# Reshaping a minibinder against the ribonuclease P protein component

The binder covers a surface made of helices, strands and loops on the protein component of ribonuclease P from Saprospiraceae. Lysines and arginines give this surface much positive charge, and hydrophobic side chains lie among them. Nothing here comes from a binding experiment: every structure and every outcome is computed.

Target sequence: MLSLIMVRYTLSKPERLSSLKAIEKLFKEGQSLAKYPVRLVWLEVNEADKQEFPVQVMFSASKKKFSRAVDRNRIKRLMREGYRLHKPELYASLPAGKWYHLSLIYSGTEILDQAAIQKSIIQALERWLKQLVKDQPLTQTGSNP

Starting binder, 80 residues: NEEEFVELVEENGGPWLSFLESIQIALELGFSEEEIFDAMLDYFLDLIYPQDPDDPDGPDPEERAEVEAELRQIIEEGLQ

The starting binder is acidic and has four helices. It meets the target with all of them, and with the loops after helices 1 and 3. Each mutant is built on the working design, meaning the best design so far, and is compared with it. All changes are in the binder.

## 1. Aspartate 60 to serine

The binder bearing aspartate 60 to serine is predicted to engage the target far more tightly than the starting design does. Asp60, in the loop before helix 4, has no steady target contact, and serine only grazes the target's Lys13.

The whole binder shifts, however. Its Phe44 now packs against the target's Leu20, its Asp57 against Arg80, and its Tyr49 forms a backbone hydrogen bond to Lys76. Meanwhile binder Trp16, Tyr43 and Ile48 lose their packing on Phe27, Lys63 and Leu20, respectively. The benefit may come from this reseating more than from serine's own contact. This mutant becomes the working design.

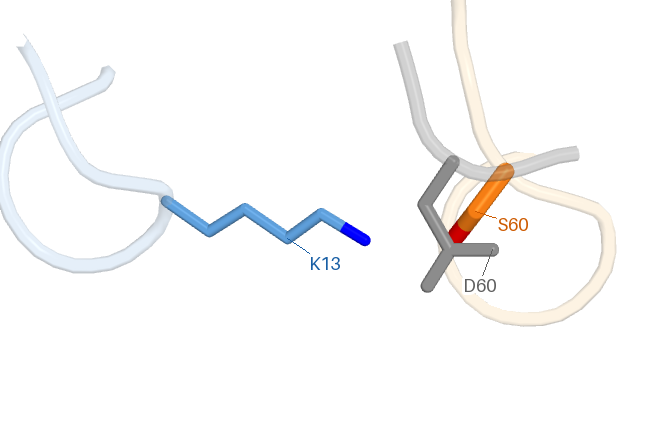
Aspartate 60 to serine beside the target's Lys13, with the old side chain in gray, the new one in orange and target residues in blue. Here and below, any dashes link polar atoms that lie close in one sampled model; the discussion ignores those that don't recur across predictions.

## 2. Tryptophan 16 to methionine

Tryptophan 16 to methionine, modelled against the target, gives a loss in affinity. In the working design, this residue of the loop after helix 1 has no steady target contact. Methionine packs against the target's Phe27, and binder Asp46 gains packing on Arg72. These added contacts do not explain the loss, though a flexible chain may support the loop less well than a rigid aromatic ring. Trp16 stays.

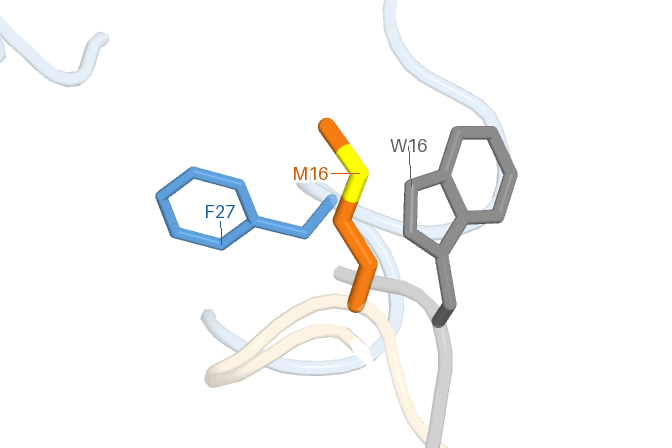
Tryptophan 16 to methionine, shown with the target's Phe27.

## 3. Aspartate 57 to arginine and leucine 71 to alanine

It would seem that aspartate 57 to arginine with leucine 71 to alanine leaves predicted affinity far lower. Asp57, in the loop after helix 3, forms salt bridges with the target's Arg16 and Arg80, along with a backbone hydrogen bond to Arg16. Leu71, on helix 4, packs against the target's Leu20.

The mutant cannot be placed on the target with confidence. Arginine would put positive charge among positive charges, and alanine would strip away hydrophobic packing. Either or both could be responsible, and neither is kept.

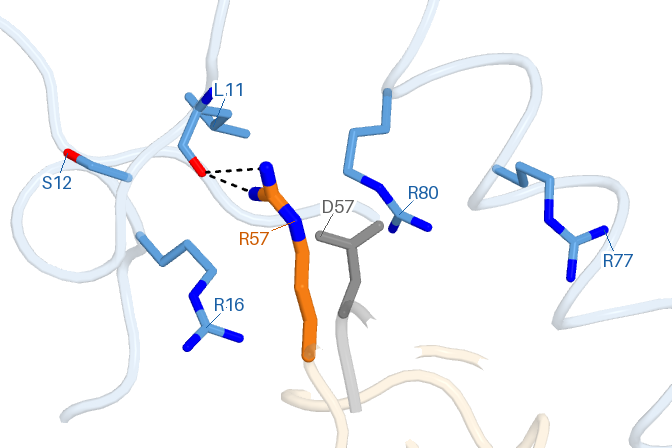
Aspartate 57 to arginine, with target residues including Arg16, Arg77 and Arg80.

## 4. Tryptophan 16 to methionine and proline 61 to glutamate

In the working design, tryptophan 16 to methionine with proline 61 to glutamate appears unfavorable to predicted binding. Neither position holds a steady target contact before or after, and binder Asp57 loses its backbone hydrogen bond to the target's Arg16. Methionine already fares worse alone, so the effect of Glu61, at the start of helix 4, is unclear. Both changes are dropped.

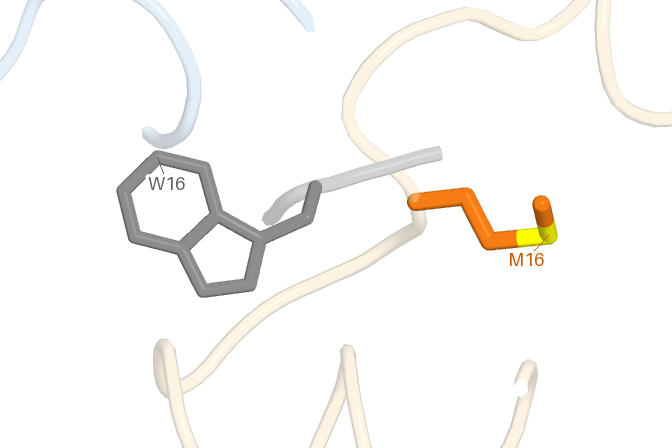
Tryptophan 16 to methionine, with no target residue near enough to be drawn.

## 5. Aspartate 52 to leucine

With aspartate 52 to leucine, computed affinity goes sharply down. Asp52, in the loop after helix 3, only brushes the target's Asn73. Leucine packs against that residue, while binder Asp42 loses its salt bridge to Lys63. Closer contact need not be better contact: leucine offers a polar, positively charged neighborhood neither charge nor side-chain hydrogen bonds, which may account for the drop. Asp52 stays.

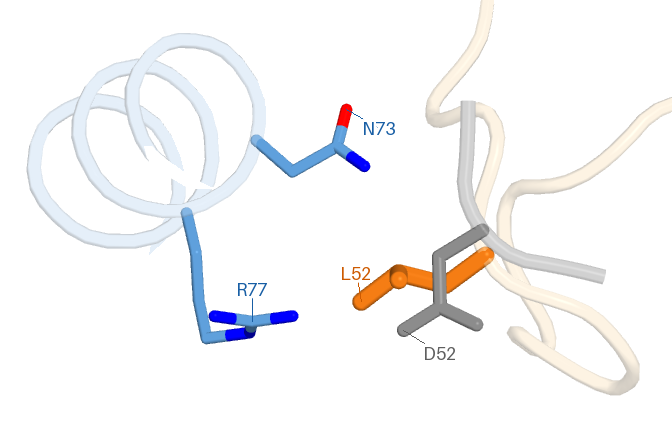
Aspartate 52 to leucine near the target's Asn73 and Arg77.

## 6. Glutamate 70 to methionine

For glutamate 70 to methionine, the prediction is much worse binding. From helix 4, Glu70 hydrogen-bonds to the target's Ser19 and to the backbone of Leu20 and Lys21, and packs on Ser19 and Leu20. A carboxylate is well suited to accepting hydrogen bonds from backbone amides at the start of a helix. Methionine has similar reach but is a poor acceptor, which probably explains why no reliable bound arrangement emerges. Glu70 is retained.

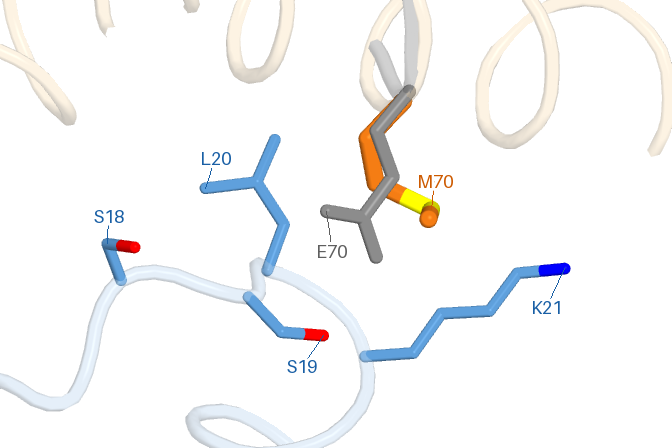
Glutamate 70 to methionine, laid onto the earlier design's pose beside the target's Ser18, Ser19, Leu20 and Lys21.

## 7. Proline 50 to histidine

The binder bearing proline 50 to histidine is expected to engage the target less tightly than the working design does. Pro50, in the loop after helix 3, lies lightly against the target's Asn73, Lys76 and Arg80. Histidine packs on Asn73, Lys76 and Arg77, while binder Glu63 loses a salt bridge to Arg16. The larger ring may be awkward to accommodate against this basic helix. The change is set aside.

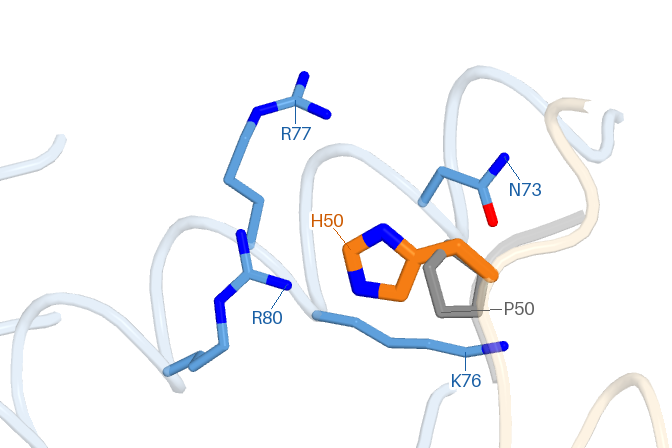
Proline 50 to histidine, with the target's Asn73, Lys76, Arg77 and Arg80.

## 8. Tyrosine 49 to threonine

Tyrosine 49 to threonine brings a large loss in predicted affinity. Tyr49, just after helix 3, makes a backbone hydrogen bond to the target's Lys76, whereas threonine has no steady contact. The binder shifts, and its Asp57 stops packing on Arg80. New contacts from binder Val6 to the target's Lys63, and from Glu10 to Ser62 and the Lys63 backbone, do not compensate.

Since the lost hydrogen bond involves the backbone, the tyrosine ring may act indirectly by holding the loop in shape. Tyr49 stays.

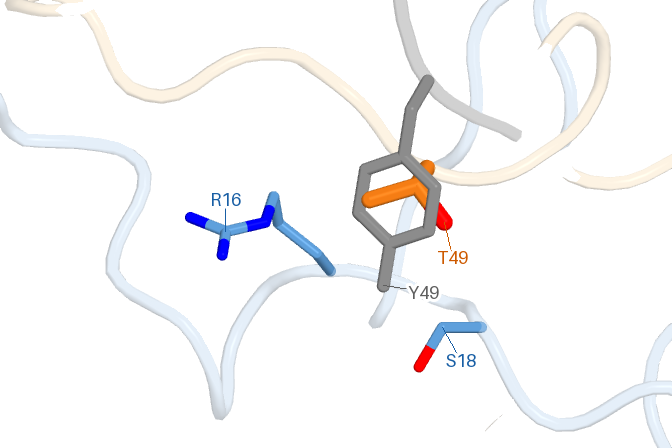
Tyrosine 49 to threonine, shown with the target's Arg16 and Ser18.

## 9. Proline 50 to serine and glycine 58 to alanine

Proline 50 to serine with glycine 58 to alanine would seem to leave predicted affinity about where it was. Serine replaces proline's light contacts with a hydrogen bond to the target's Asn73. Farther along the same loop, alanine loses glycine's faint contact with Arg16. Binder Trp16 gains packing on the target's Phe27, and Tyr49 on Arg16. The changes may each be neutral or may cancel, and the working design stands.

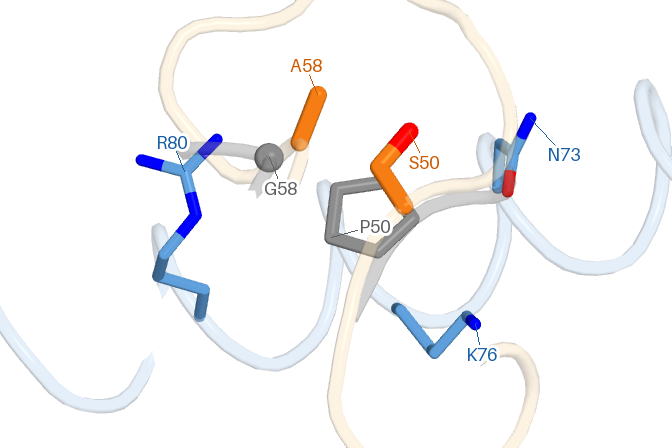
Proline 50 to serine and glycine 58 to alanine, with the target's Asn73, Lys76 and Arg80.

## 10. Phenylalanine 31 to leucine and proline 50 to serine

Placed in the working design, phenylalanine 31 to leucine with proline 50 to serine seems strongly favorable to predicted binding. Loop position 31 has no steady target contact with either side chain, and Ser50 only skims the target's Asn73 and Lys76. The gains appear on binder helix 1: Val6 packs on the target's Lys63, Glu10 hydrogen-bonds to Ser62, and Glu11 packs on Lys64.

Leucine might alter the binder's internal packing, and serine might relax its loop. Neither is tested alone, so the credit belongs to the pair. Both are carried into the new working design.

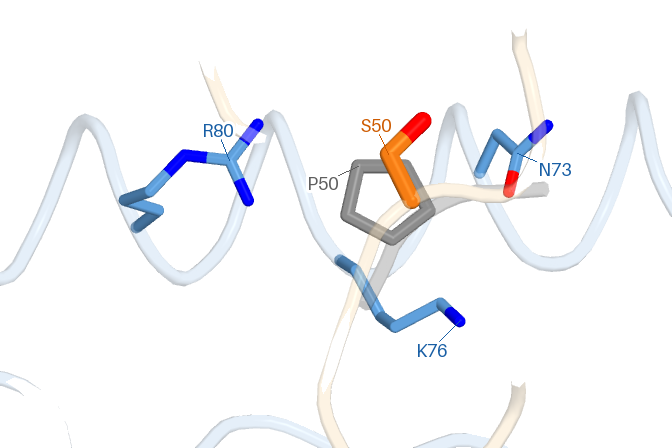
Proline 50 to serine, shown with the target's Asn73, Lys76 and Arg80.

## 11. Valine 6 to asparagine and leucine 47 to phenylalanine

With valine 6 to asparagine and leucine 47 to phenylalanine, computed affinity falls steeply. On helix 1, asparagine keeps only a trace of valine's packing against the target's Lys63. On helix 3, Leu47 packs on the target's Met58 and Ser60, and phenylalanine extends this to Phe27.

Binder Ser50 gains a hydrogen bond to Asn73, but Glu10 loses its bond to Ser62, Glu11 its packing on Lys64, and Asp46 its salt bridge to Lys76. The bulkier ring may displace its neighbors, or asparagine may loosen helix 1. Neither change is kept.

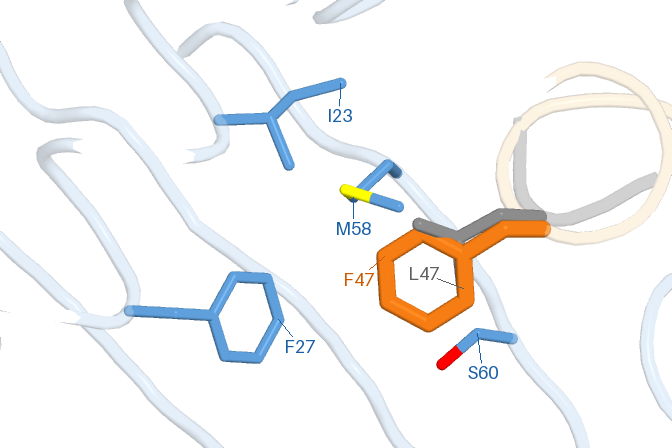
Leucine 47 to phenylalanine among the target's Ile23, Phe27, Met58 and Ser60.

## 12. Glutamate 70 to aspartate

The predicted verdict on glutamate 70 to aspartate is worse binding. Aspartate still packs on the target's Leu20, but the hydrogen bonds to Ser19 and the backbone of Leu20 and Lys21 are gone. Elsewhere, binder Asp55 gains a salt bridge to Arg77 and Glu11 leaves Lys64. Methionine offers length without charge, and aspartate charge without length, so this site appears to need both. Glu70 stays.

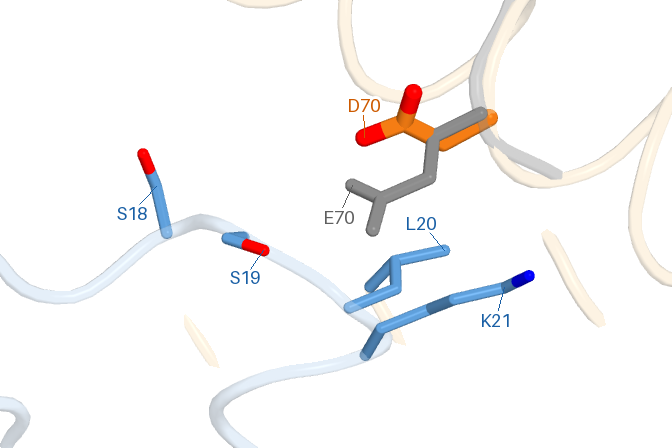
Glutamate 70 to aspartate beside the target's Ser18, Ser19, Leu20 and Lys21.

## 13. Tryptophan 16 to phenylalanine and phenylalanine 19 to tyrosine

The binder bearing tryptophan 16 to phenylalanine and phenylalanine 19 to tyrosine is predicted to engage the target about as tightly as the working design does. In the current working design, Trp16 packs on the target's Phe27, Arg39, Val41 and Ile105, and phenylalanine covers the same patch.

On helix 2, Tyr19 keeps the packing on Leu20 and Glu24 and adds hydrogen bonds to their backbone, but gives up Lys21. Binder Glu11 loses contact with Lys64, and Asp42 its salt bridge to Lys63. These aromatic exchanges seem tolerated together, but are not adopted.

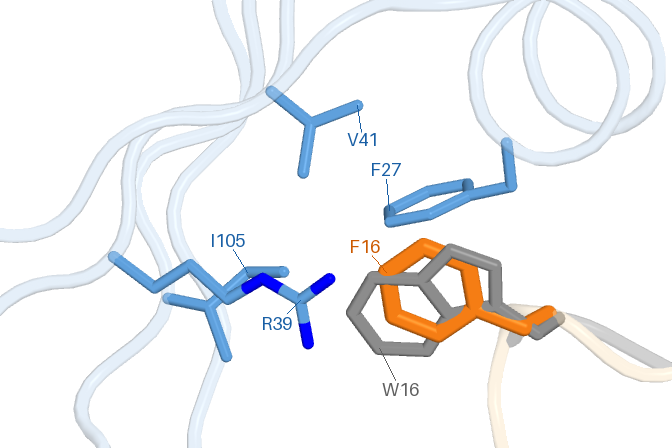
Tryptophan 16 to phenylalanine against the target's Phe27, Arg39, Val41 and Ile105.

## 14. Aspartate 42 to glutamine

Aspartate 42 to glutamine, modelled against the target, shows essentially no change in affinity. Asp42, on helix 3, forms a salt bridge with the target's Lys63, which glutamine hardly reaches. Binder Glu11 also loses its packing on Lys64. Both contacts therefore look dispensable, perhaps because water solvates these flexible lysines about as well as the binder does. The working design keeps Asp42.

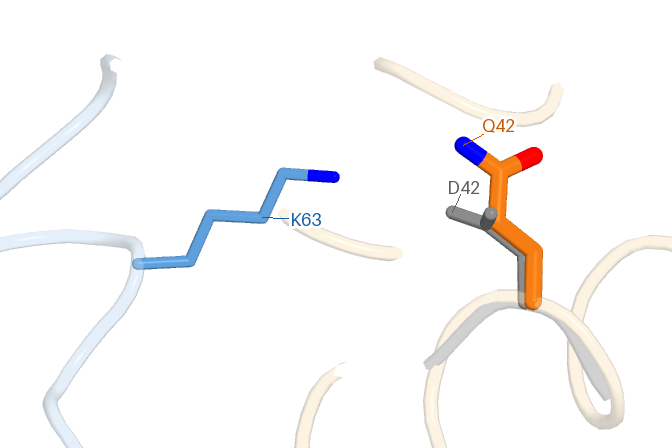
Aspartate 42 to glutamine beside the target's Lys63.

## 15. Aspartate 46 to tryptophan

It would seem that aspartate 46 to tryptophan leaves expected affinity lower. Asp46, on helix 3, forms salt bridges with the target's Arg72 and Lys76. Tryptophan keeps the backbone hydrogen bond to Lys76 but trades the charge pairing for packing on Ala61, Lys63 and Arg72.

Binder Glu66 gains a salt bridge to Lys13, while Glu10 loses packing on Lys64, Asp42 its bridge to Lys63, and Asp57 its backbone bond to Arg16. A small acid probably suits this basic site better than a large ring. Asp46 stays.

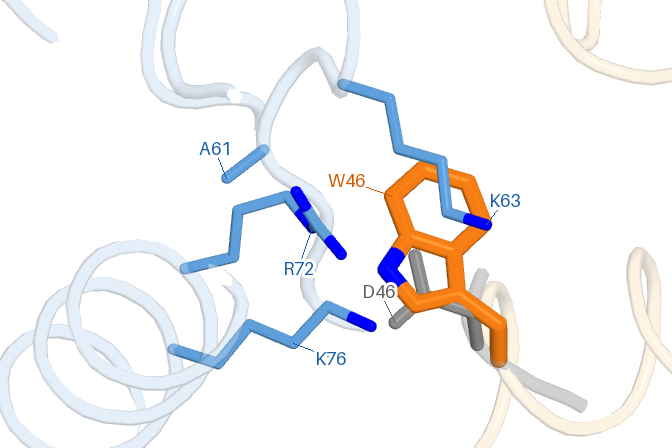
Aspartate 46 to tryptophan, with the target's Ala61, Lys63, Arg72 and Lys76.

## 16. Tryptophan 16 to isoleucine

Tryptophan 16 to isoleucine, placed in the working design, seems unfavorable to predicted binding. Isoleucine still packs on the target's Phe27 but no longer reaches Arg39, Val41 or Ile105. Methionine also fares worse here, while phenylalanine is tolerated alongside Tyr19, suggesting that an aromatic ring matters more than hydrophobicity alone. Trp16 is retained.

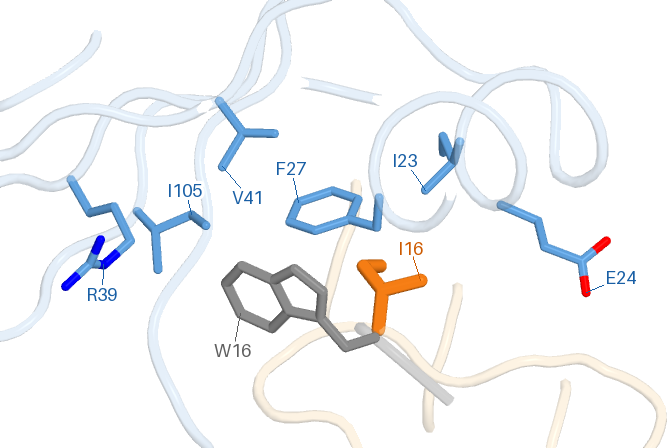
Tryptophan 16 to isoleucine, with target residues including Phe27, Arg39, Val41 and Ile105.

## 17. Leucine 47 to isoleucine

With leucine 47 to isoleucine, computed affinity goes down. Leucine's packing on the target's Met58 and Ser60 gives way to glancing contacts with Met58, Phe59, Ser60 and Lys76, and binder Glu11 loses Lys64. The two side chains are the same size, but isoleucine branches nearer the backbone. Together with the mutant containing Phe47, this suggests a site sensitive to shape. Leu47 stays.

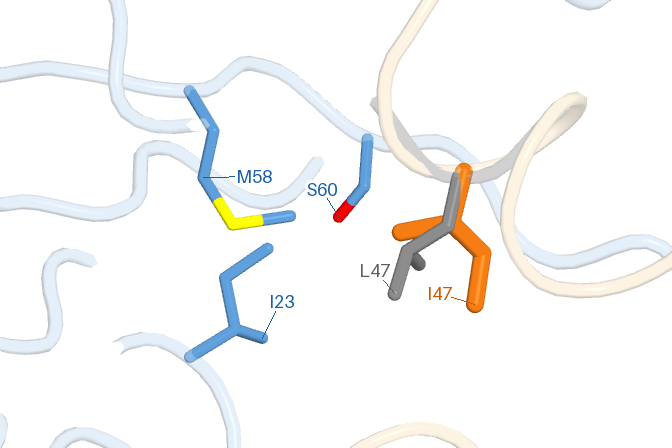
Leucine 47 to isoleucine near the target's Ile23, Met58 and Ser60.

## What this target wants from a binder

The best design is mutant 10, which carries phenylalanine 31 to leucine, proline 50 to serine and aspartate 60 to serine. It is predicted to bind far better than the starting design, with a confidently modelled interface.

Final sequence: NEEEFVELVEENGGPWLSFLESIQIALELGLSEEEIFDAMLDYFLDLIYSQDPDDPDGPSPEERAEVEAELRQIIEEGLQ

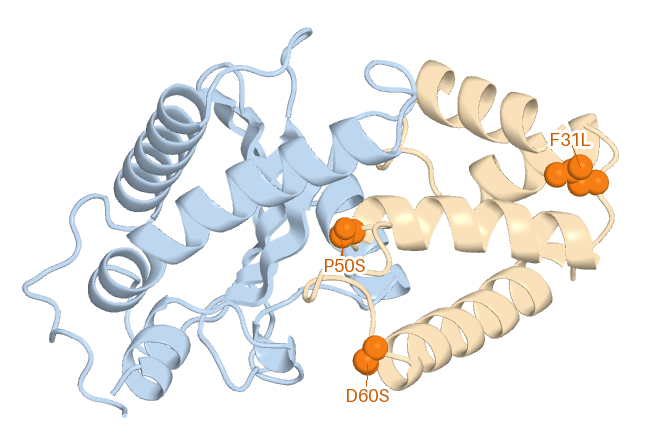
The final complex, with the target in pale blue, the binder in pale orange and the side chains that differ from the start as orange spheres.

The predictions favor acids at particular binder positions: glutamate at 70 to reach the target's Ser19 and the adjoining backbone, aspartate at 46 for Arg72 and Lys76, and aspartate at 52 near Asn73. Binder Asp57 pairs with Arg16, Arg80 and Arg84 in the final model, though it is never tested alone. The acid at 42 appears optional.

For packing, they favor an aromatic ring at binder position 16 over the target's Phe27, Arg39, Val41 and Ile105, and leucine at 47 against Met58 and Ser60. Binder Phe19, Phe44, Val67, Leu71 and Ile74 surround the target's Leu20, with their individual contributions unresolved. In the loop after helix 3, the predictions favor tyrosine at 49, serine at 60, and serine at 50 when paired with Leu31.

They argue against replacing the acids at 46, 52 and 70 with hydrophobic residues, shortening Glu70, placing histidine at 50, or treating hydrophobic side chains as interchangeable. The predicted gains come from positions that touch the target lightly or not at all, so the most promising course is to preserve the main contacts and vary the loop residues that may position them.